# Side-chain edits in a minibinder against methionine–tRNA ligase

A leucine on a strand of bacterial methionine–tRNA ligase marked the site addressed here, a nonpolar patch bordered by arginines. A 64-residue helical minibinder was edited against it, each mutant being made from the best design so far, called the working design. All structures and binding effects came from computation, not experiment.

Target sequence: MSEAGKTEPVVPHPPTPPAAPAQAAQATIEDFQRLAFRVGIITAAADHPNADRLLVLTVDIGEGQPRQVVAGIRGSYEAASLVGKHVVVVANLKPAMLRGVESQGMVLAASDGTSLVLVSPEKPVPAGRPVK

Starting binder sequence: SEEERERKAADLASLKEQLEYYRYLARQVAASPNYSPVLYQVLQGWIDLFEDEIEDLEEELAAQ

The predicted pose of the binder on its target:
């Protein structure tokens, strides 16, 4: 799967000139700290009712209530295999709606060239601990 | 059904609106003098997911 090669769909907004100075800039620690990365533990997972690529995850990130997180990993994981798995959650994103199901965060994954592989702490870490 | 078709059309509009929002944020991050590869990649992850779901949903609607 090539994530970088996808063409952009037509958008309703007027086009603006893209700005891509990526090769000239370094991240500051302040920019990095704008994202809240947390250890999460998947406590339940199910197929998305409407979308063949998506799983709906229930993730404990130490808040007293679990989060619902929608992830595009269905081709790489079976829902039942995920219960108990530790993941890294981006916890301070605006909620997104994915075909009628709300996602209250994002789990991190990497591609190995053919599959998506979840990012996980190497050793057990309590739910909700920050990832820096 | 008519209700299913209407639901799919509403889902498609929602996905497109969200895709535009995340593309806007990615442009702001890319324009930052303090570019963050991690933040940019997180936003690209959402963008890729929305693009894939839009393609699938458009195919479903065209097959109706």
């Amino acid at each position: 799967m090539s994530e970088a090669g996808k063409t952009e769909p037509v958008v309703p907004h007027p086009p603006t000139p893209p700005a891509a100075p990526a090769q000239a800039a370094q991240a500051t620690i302040e920019d990095f700290q704008r994202l809240a990365f947390r250890v999460g533990i998947i406590t339940a997972a199910a197929d998305h009712p409407n979308a063949d690529r998506l799983l709906v995850l229930t993730v404990d990130i130490g808040e007293g209530q679990p989060r619902q997180v929608v992830a595009g990993i269905r081709g790489s994981y079976e829902a039942a295999s995920l219960v108990g798995k530790h993941v890294v959650v981006v916890a301070n994103l605006k909620p997104a709606m994915l075909r009628g199901v709300e996602s209250q965060g994002m789990v991190l994954a990497a591609s190995d060239g053919t599959s998506l592989v979840l990012v996980s702490p190497e050793k057990p870490v309590p739910a909700g601990r920050p990832v820096k | 059904s008519e209700e299913e078709r209407e639901r799919k059309a509403a889902d498609l509009a929602s996905l497109k609106e969200q895709l535009e929002y995340y593309r806007y944020l990615a442009r702001q991050v890319a324009a930052s003098p303090n570019y963050s590869p991690v933040l940019y990649q997180v936003l690209q992850g959402w963008i890729d997911l929305f693009e894939d779901e839009i393609e699938d949903l458009e195919e479903e609607l065209a097959a109706q």

## 1. F50R+D52S

Binder F50 rested on target L98, and binder D52 formed a salt bridge with target R53. In this mutant, predicted recognition was far poorer than in the working design. No reliable pose emerged. A charge beside the leucine, the lost bridge, or both may have been responsible.

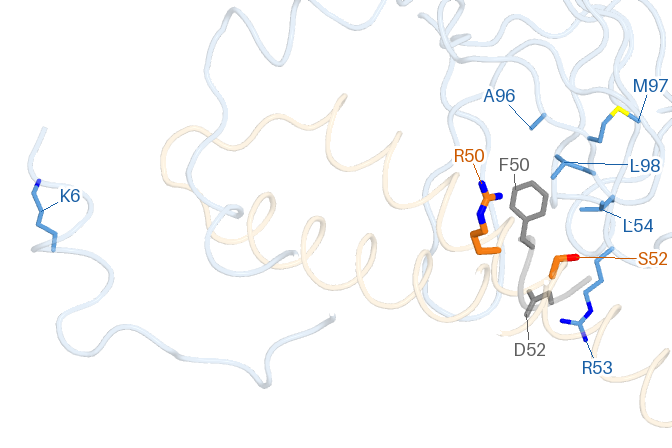
F50R+D52S near target R53, L54 and L98, with old side chains gray, new ones orange and target residues blue. These views use one predicted model apiece and draw its polar contacts as dashes; the discussion ignores those that don't recur across predictions.

## 2. Y22F+A31D

Binder Y22 grazed target K94 and A96, while binder A31 had no stable contact. The computed effect on binding was negligible. F22 still brushed A96, suggesting that the hydroxyl contributed little.

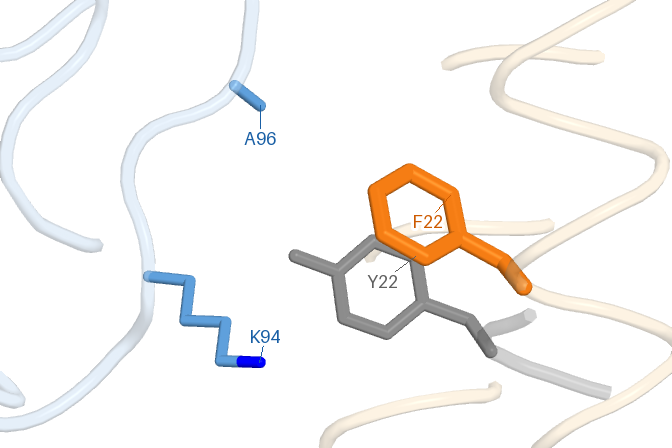
Y22F beside target K94 and A96.

## 3. D11W+E20A

Binder D11 lay against target R99, and binder E20 had no steady partner. The pair was predicted to disfavor binding strongly. The mutant could not be placed with confidence. A bulky indole may have suited the arginine's surroundings less than a small acid, although D11W was not tested alone.

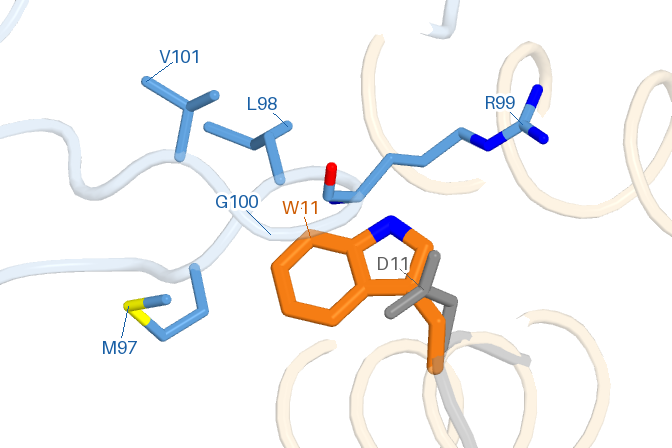
D11W overlaid on the earlier pose, near target L98, R99 and G100.

## 4. Y21I+L39V

Binder Y21 leaned on target K94, and binder L39 skimmed target L35. Modelled recognition was poorer than in the working design. The pose was uncertain, but both side chains became smaller and may have covered the target less well.

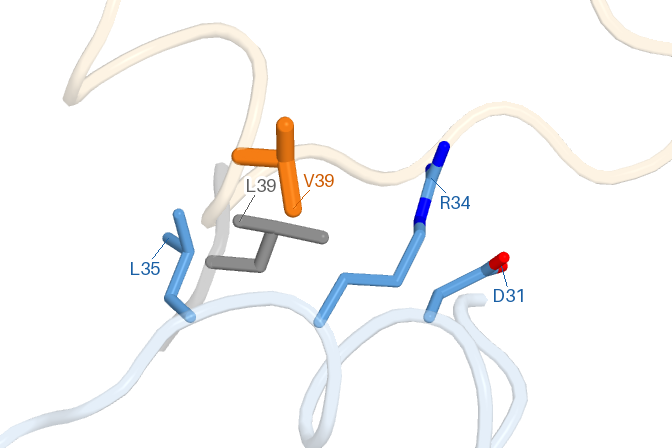
L39V near target D31, R34 and L35.

## 5. V38M

Binder V38 sat against target F32 and F37. The predicted effect on binding was essentially null. M38 kept those partners, reached target L35 and made a backbone hydrogen bond to target D31, while binder Y35 lost its packing against target A25. Gains and losses may have cancelled.

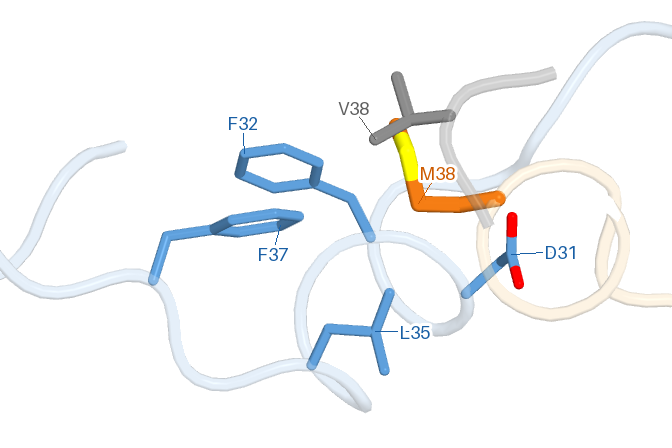
V38M among target D31, F32, L35 and F37.

## 6. L39F+F50I

Binder L39 lightly touched target L35, and binder F50 covered target L98. Applied to the working design, the edits disfavored predicted binding. No dependable pose was found. Together with mutant 1, this suggested a preference for phenylalanine at position 50, though neither mutant isolated it.

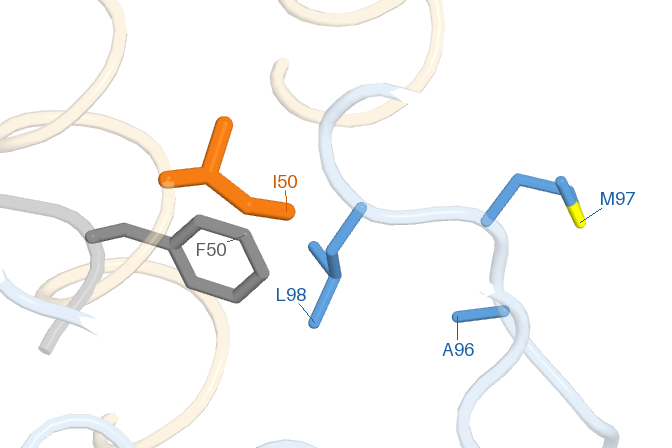
F50I near target A96, M97 and L98.

## 7. L19D+L49P

Binder L19 made no lasting contact, whereas binder L49 met target L54 and L98. Computed recognition was far poorer than in the working design, and the binding geometry was unresolved. Proline lacks a backbone amide hydrogen and plausibly disrupted the second helix, though L19D may also have contributed.

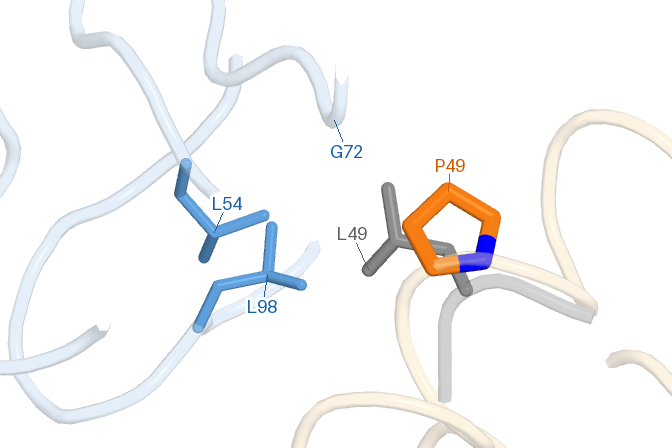
L49P overlaid on the earlier pose, near target L54, G72 and L98.

## 8. E20R+R23Q

Binder E20 and R23, on the first helix, had no steady target partners. The modelled effect on binding was negligible. Neither replacement engaged the target, which probably explained why the charge changes were tolerated.

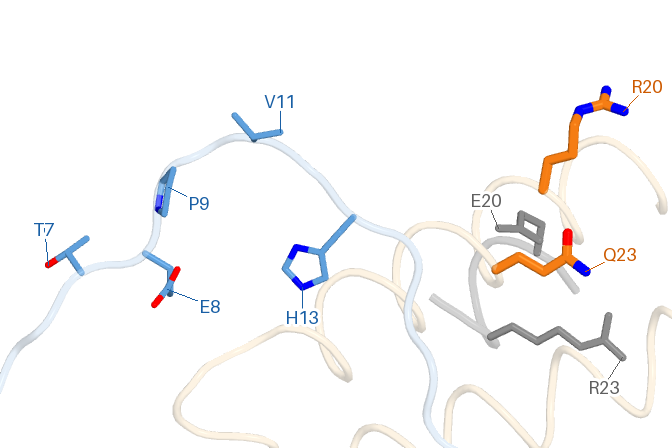
E20R+R23Q with target E8, P9, V11 and H13.

## 9. D11Q+D56Q

Binder D11 adjoined target R99, and binder D56 formed a salt bridge with target R53. The edits were predicted to disfavor binding. No trustworthy pose resulted, but replacing acids with neutral amides would be expected to reduce attraction to these arginines.

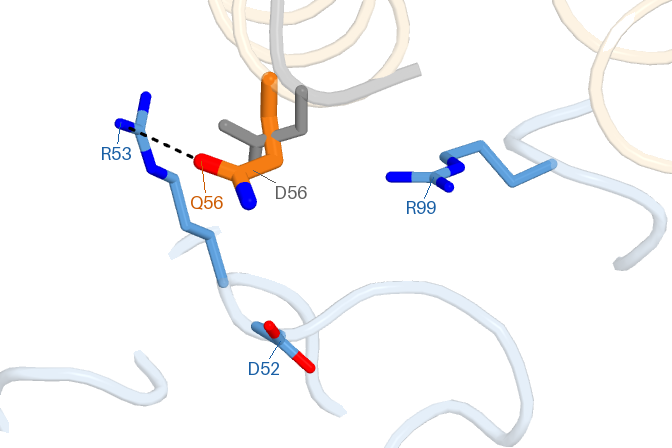
D56Q near target D52, R53 and R99.

## 10. L19S+A30V

Binder L19 lacked a stable contact, and binder A30 grazed target A19 and P21. Predicted recognition roughly equalled that of the working design. Neither new residue held a contact, suggesting that both positions were peripheral.

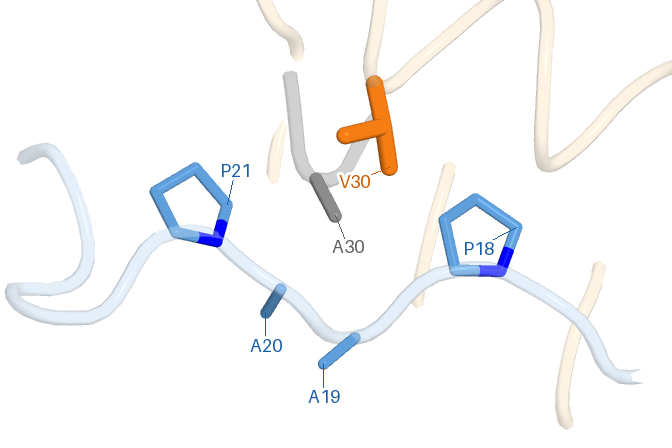
A30V beside target P18, A19, A20 and P21.

## 11. S36N+V38I

Binder S36, in the loop between the helices, brushed target D31, while binder V38 met target F32 and F37. The computed effect on binding was strongly favorable, and this mutant became the working design.

N36 lay against target D31 and hydrogen-bonded to its backbone, and I38 contacted target A27 and F32. The pose shifted, with binder D11 gaining a salt bridge to target R99 and binder L49 leaving target L54. The longer amide and larger branched side chain may together have seated this end better, but their contributions were not separated.

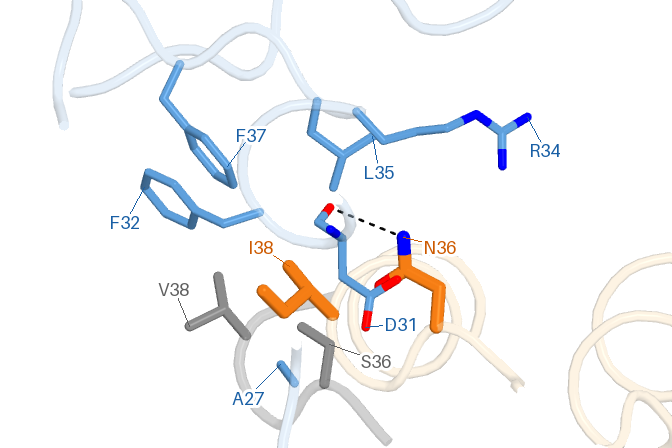
S36N+V38I among target A27, D31, F32 and F37.

## 12. L15F+Q18M

Binder L15 skimmed target M97, L98 and R99, and binder Q18 hydrogen-bonded to the M97 backbone. The pair strongly disfavored modelled binding, leaving no credible pose. A methionine side chain cannot reproduce the amide's hydrogen bond, and phenylalanine may have crowded the target strand.

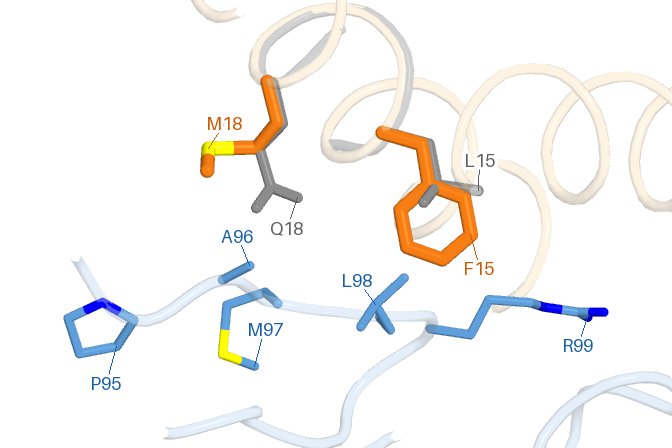
L15F+Q18M overlaid on the earlier pose, along target P95 to R99.

## 13. E53V

Binder E53 lay against target L54. Predicted recognition improved over the working design, and E53V was carried forward.

V53 contacted target R53, L54 and R99. Binder L15 settled against target R99 and binder F50 against target A96, while packing was lost between binder Y21 and target K94 and between binder D56 and target R53. Valine probably matched the leucine and the arginines' aliphatic stems better than a carboxylate, which is costly to remove from water.

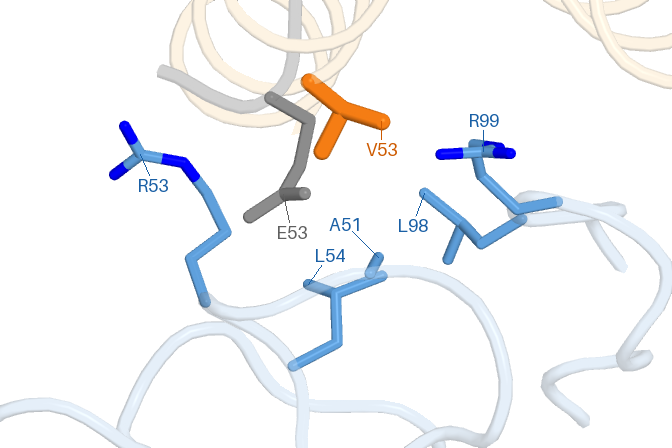
E53V among target R53, L54, L98 and R99.

## 14. V29N+P33R

Neither binder V29, in the first helix, nor binder P33, in the loop, touched the target steadily. The predicted effect on binding was favorable, and both edits joined the working design. The new residues also lacked stable contacts, although binder I38 now reached target D31. The contacts did not clearly explain the gain.

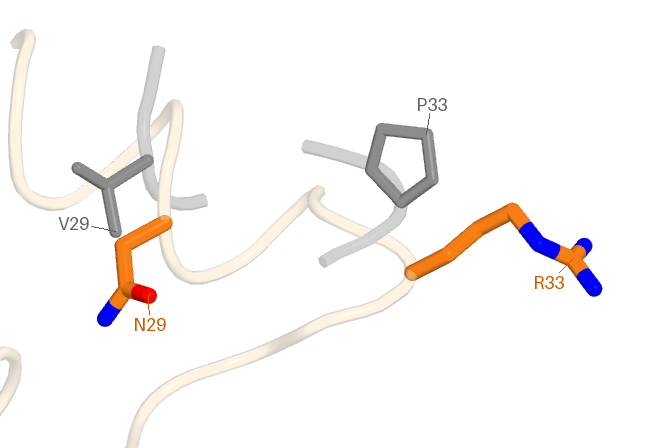
V29N+P33R, with no target residue close enough to draw.

## 15. Y22N+Y35G

Binder Y22 grazed target P95 and A96, and binder Y35 grazed target D31. The edits were approximately binding-neutral in the model. N22 held no contact, G35 still brushed D31, and binder V42 and F50 lost packing against target L35 and A96, respectively. Neither tyrosine ring appeared essential.

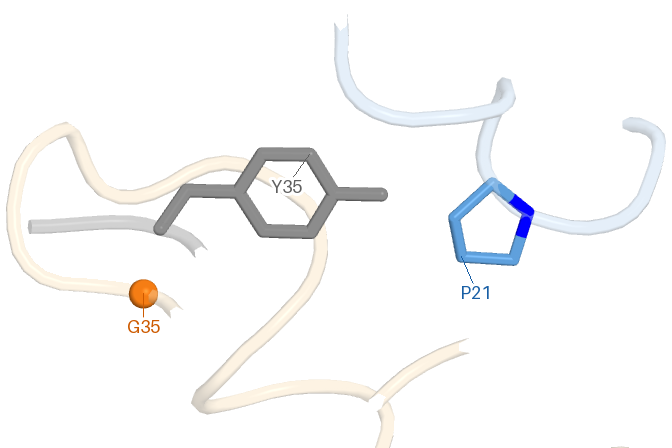
Y35G with target P21.

## 16. D52M

Binder D52 lay against target R53 and formed a salt bridge with it. Computed recognition was about equal to that of the working design, which was retained. M52 still contacted the arginine, though binder V53 no longer did. The bridge seemed dispensable, perhaps because binder D56 also paired with R53.

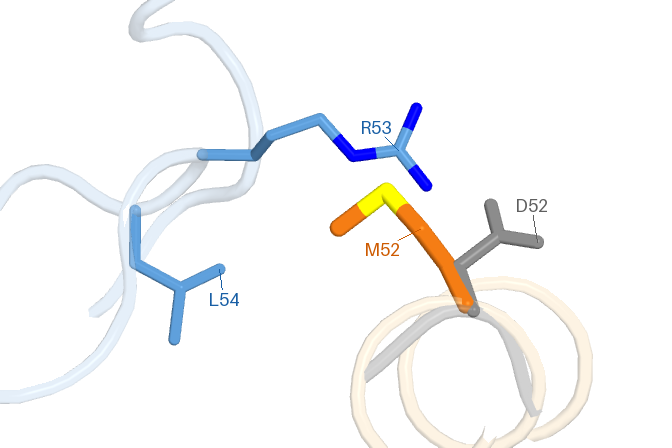
D52M beside target R53 and L54.

## Final design and interface preferences

The best design carried V29N+P33R+S36N+V38I+E53V and was predicted to bind far better than the start, with a confidently modelled interface.

Final binder sequence: SEEERERKAADLASLKEQLEYYRYLARQNAASRNYNPILYQVLQGWIDLFEDVIEDLEEELAAQ

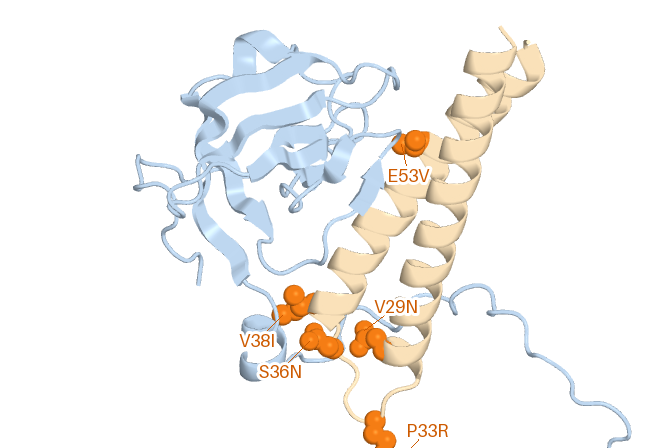
The final complex, with the target pale blue, the binder pale orange and side chains that differ from the start as orange spheres.

The predictions favored a nonpolar face on the second helix, with binder V42, W46, L49 and F50 covering target L35, L93, A96, L98 and M106, although V42 and W46 were never varied. They also favored valine over glutamate at binder position 53, and the pairing of N36 with I38 against target A27, D31 and F32. Polar contacts framed this face: the amide of binder Q18 met the target M97 backbone, binder D11 and E60 paired with target R99, and binder D56 paired with target R53. Binder position 52 accepted either aspartate or methionine, and N29 with R33 helped for unclear reasons.

On the evidence of paired edits, the predictions argued against proline in the binder's second helix, replacing F50, losing the Q18 amide while enlarging L15, shrinking Y21 and L39 together, and removing the acids at positions 11 and 56.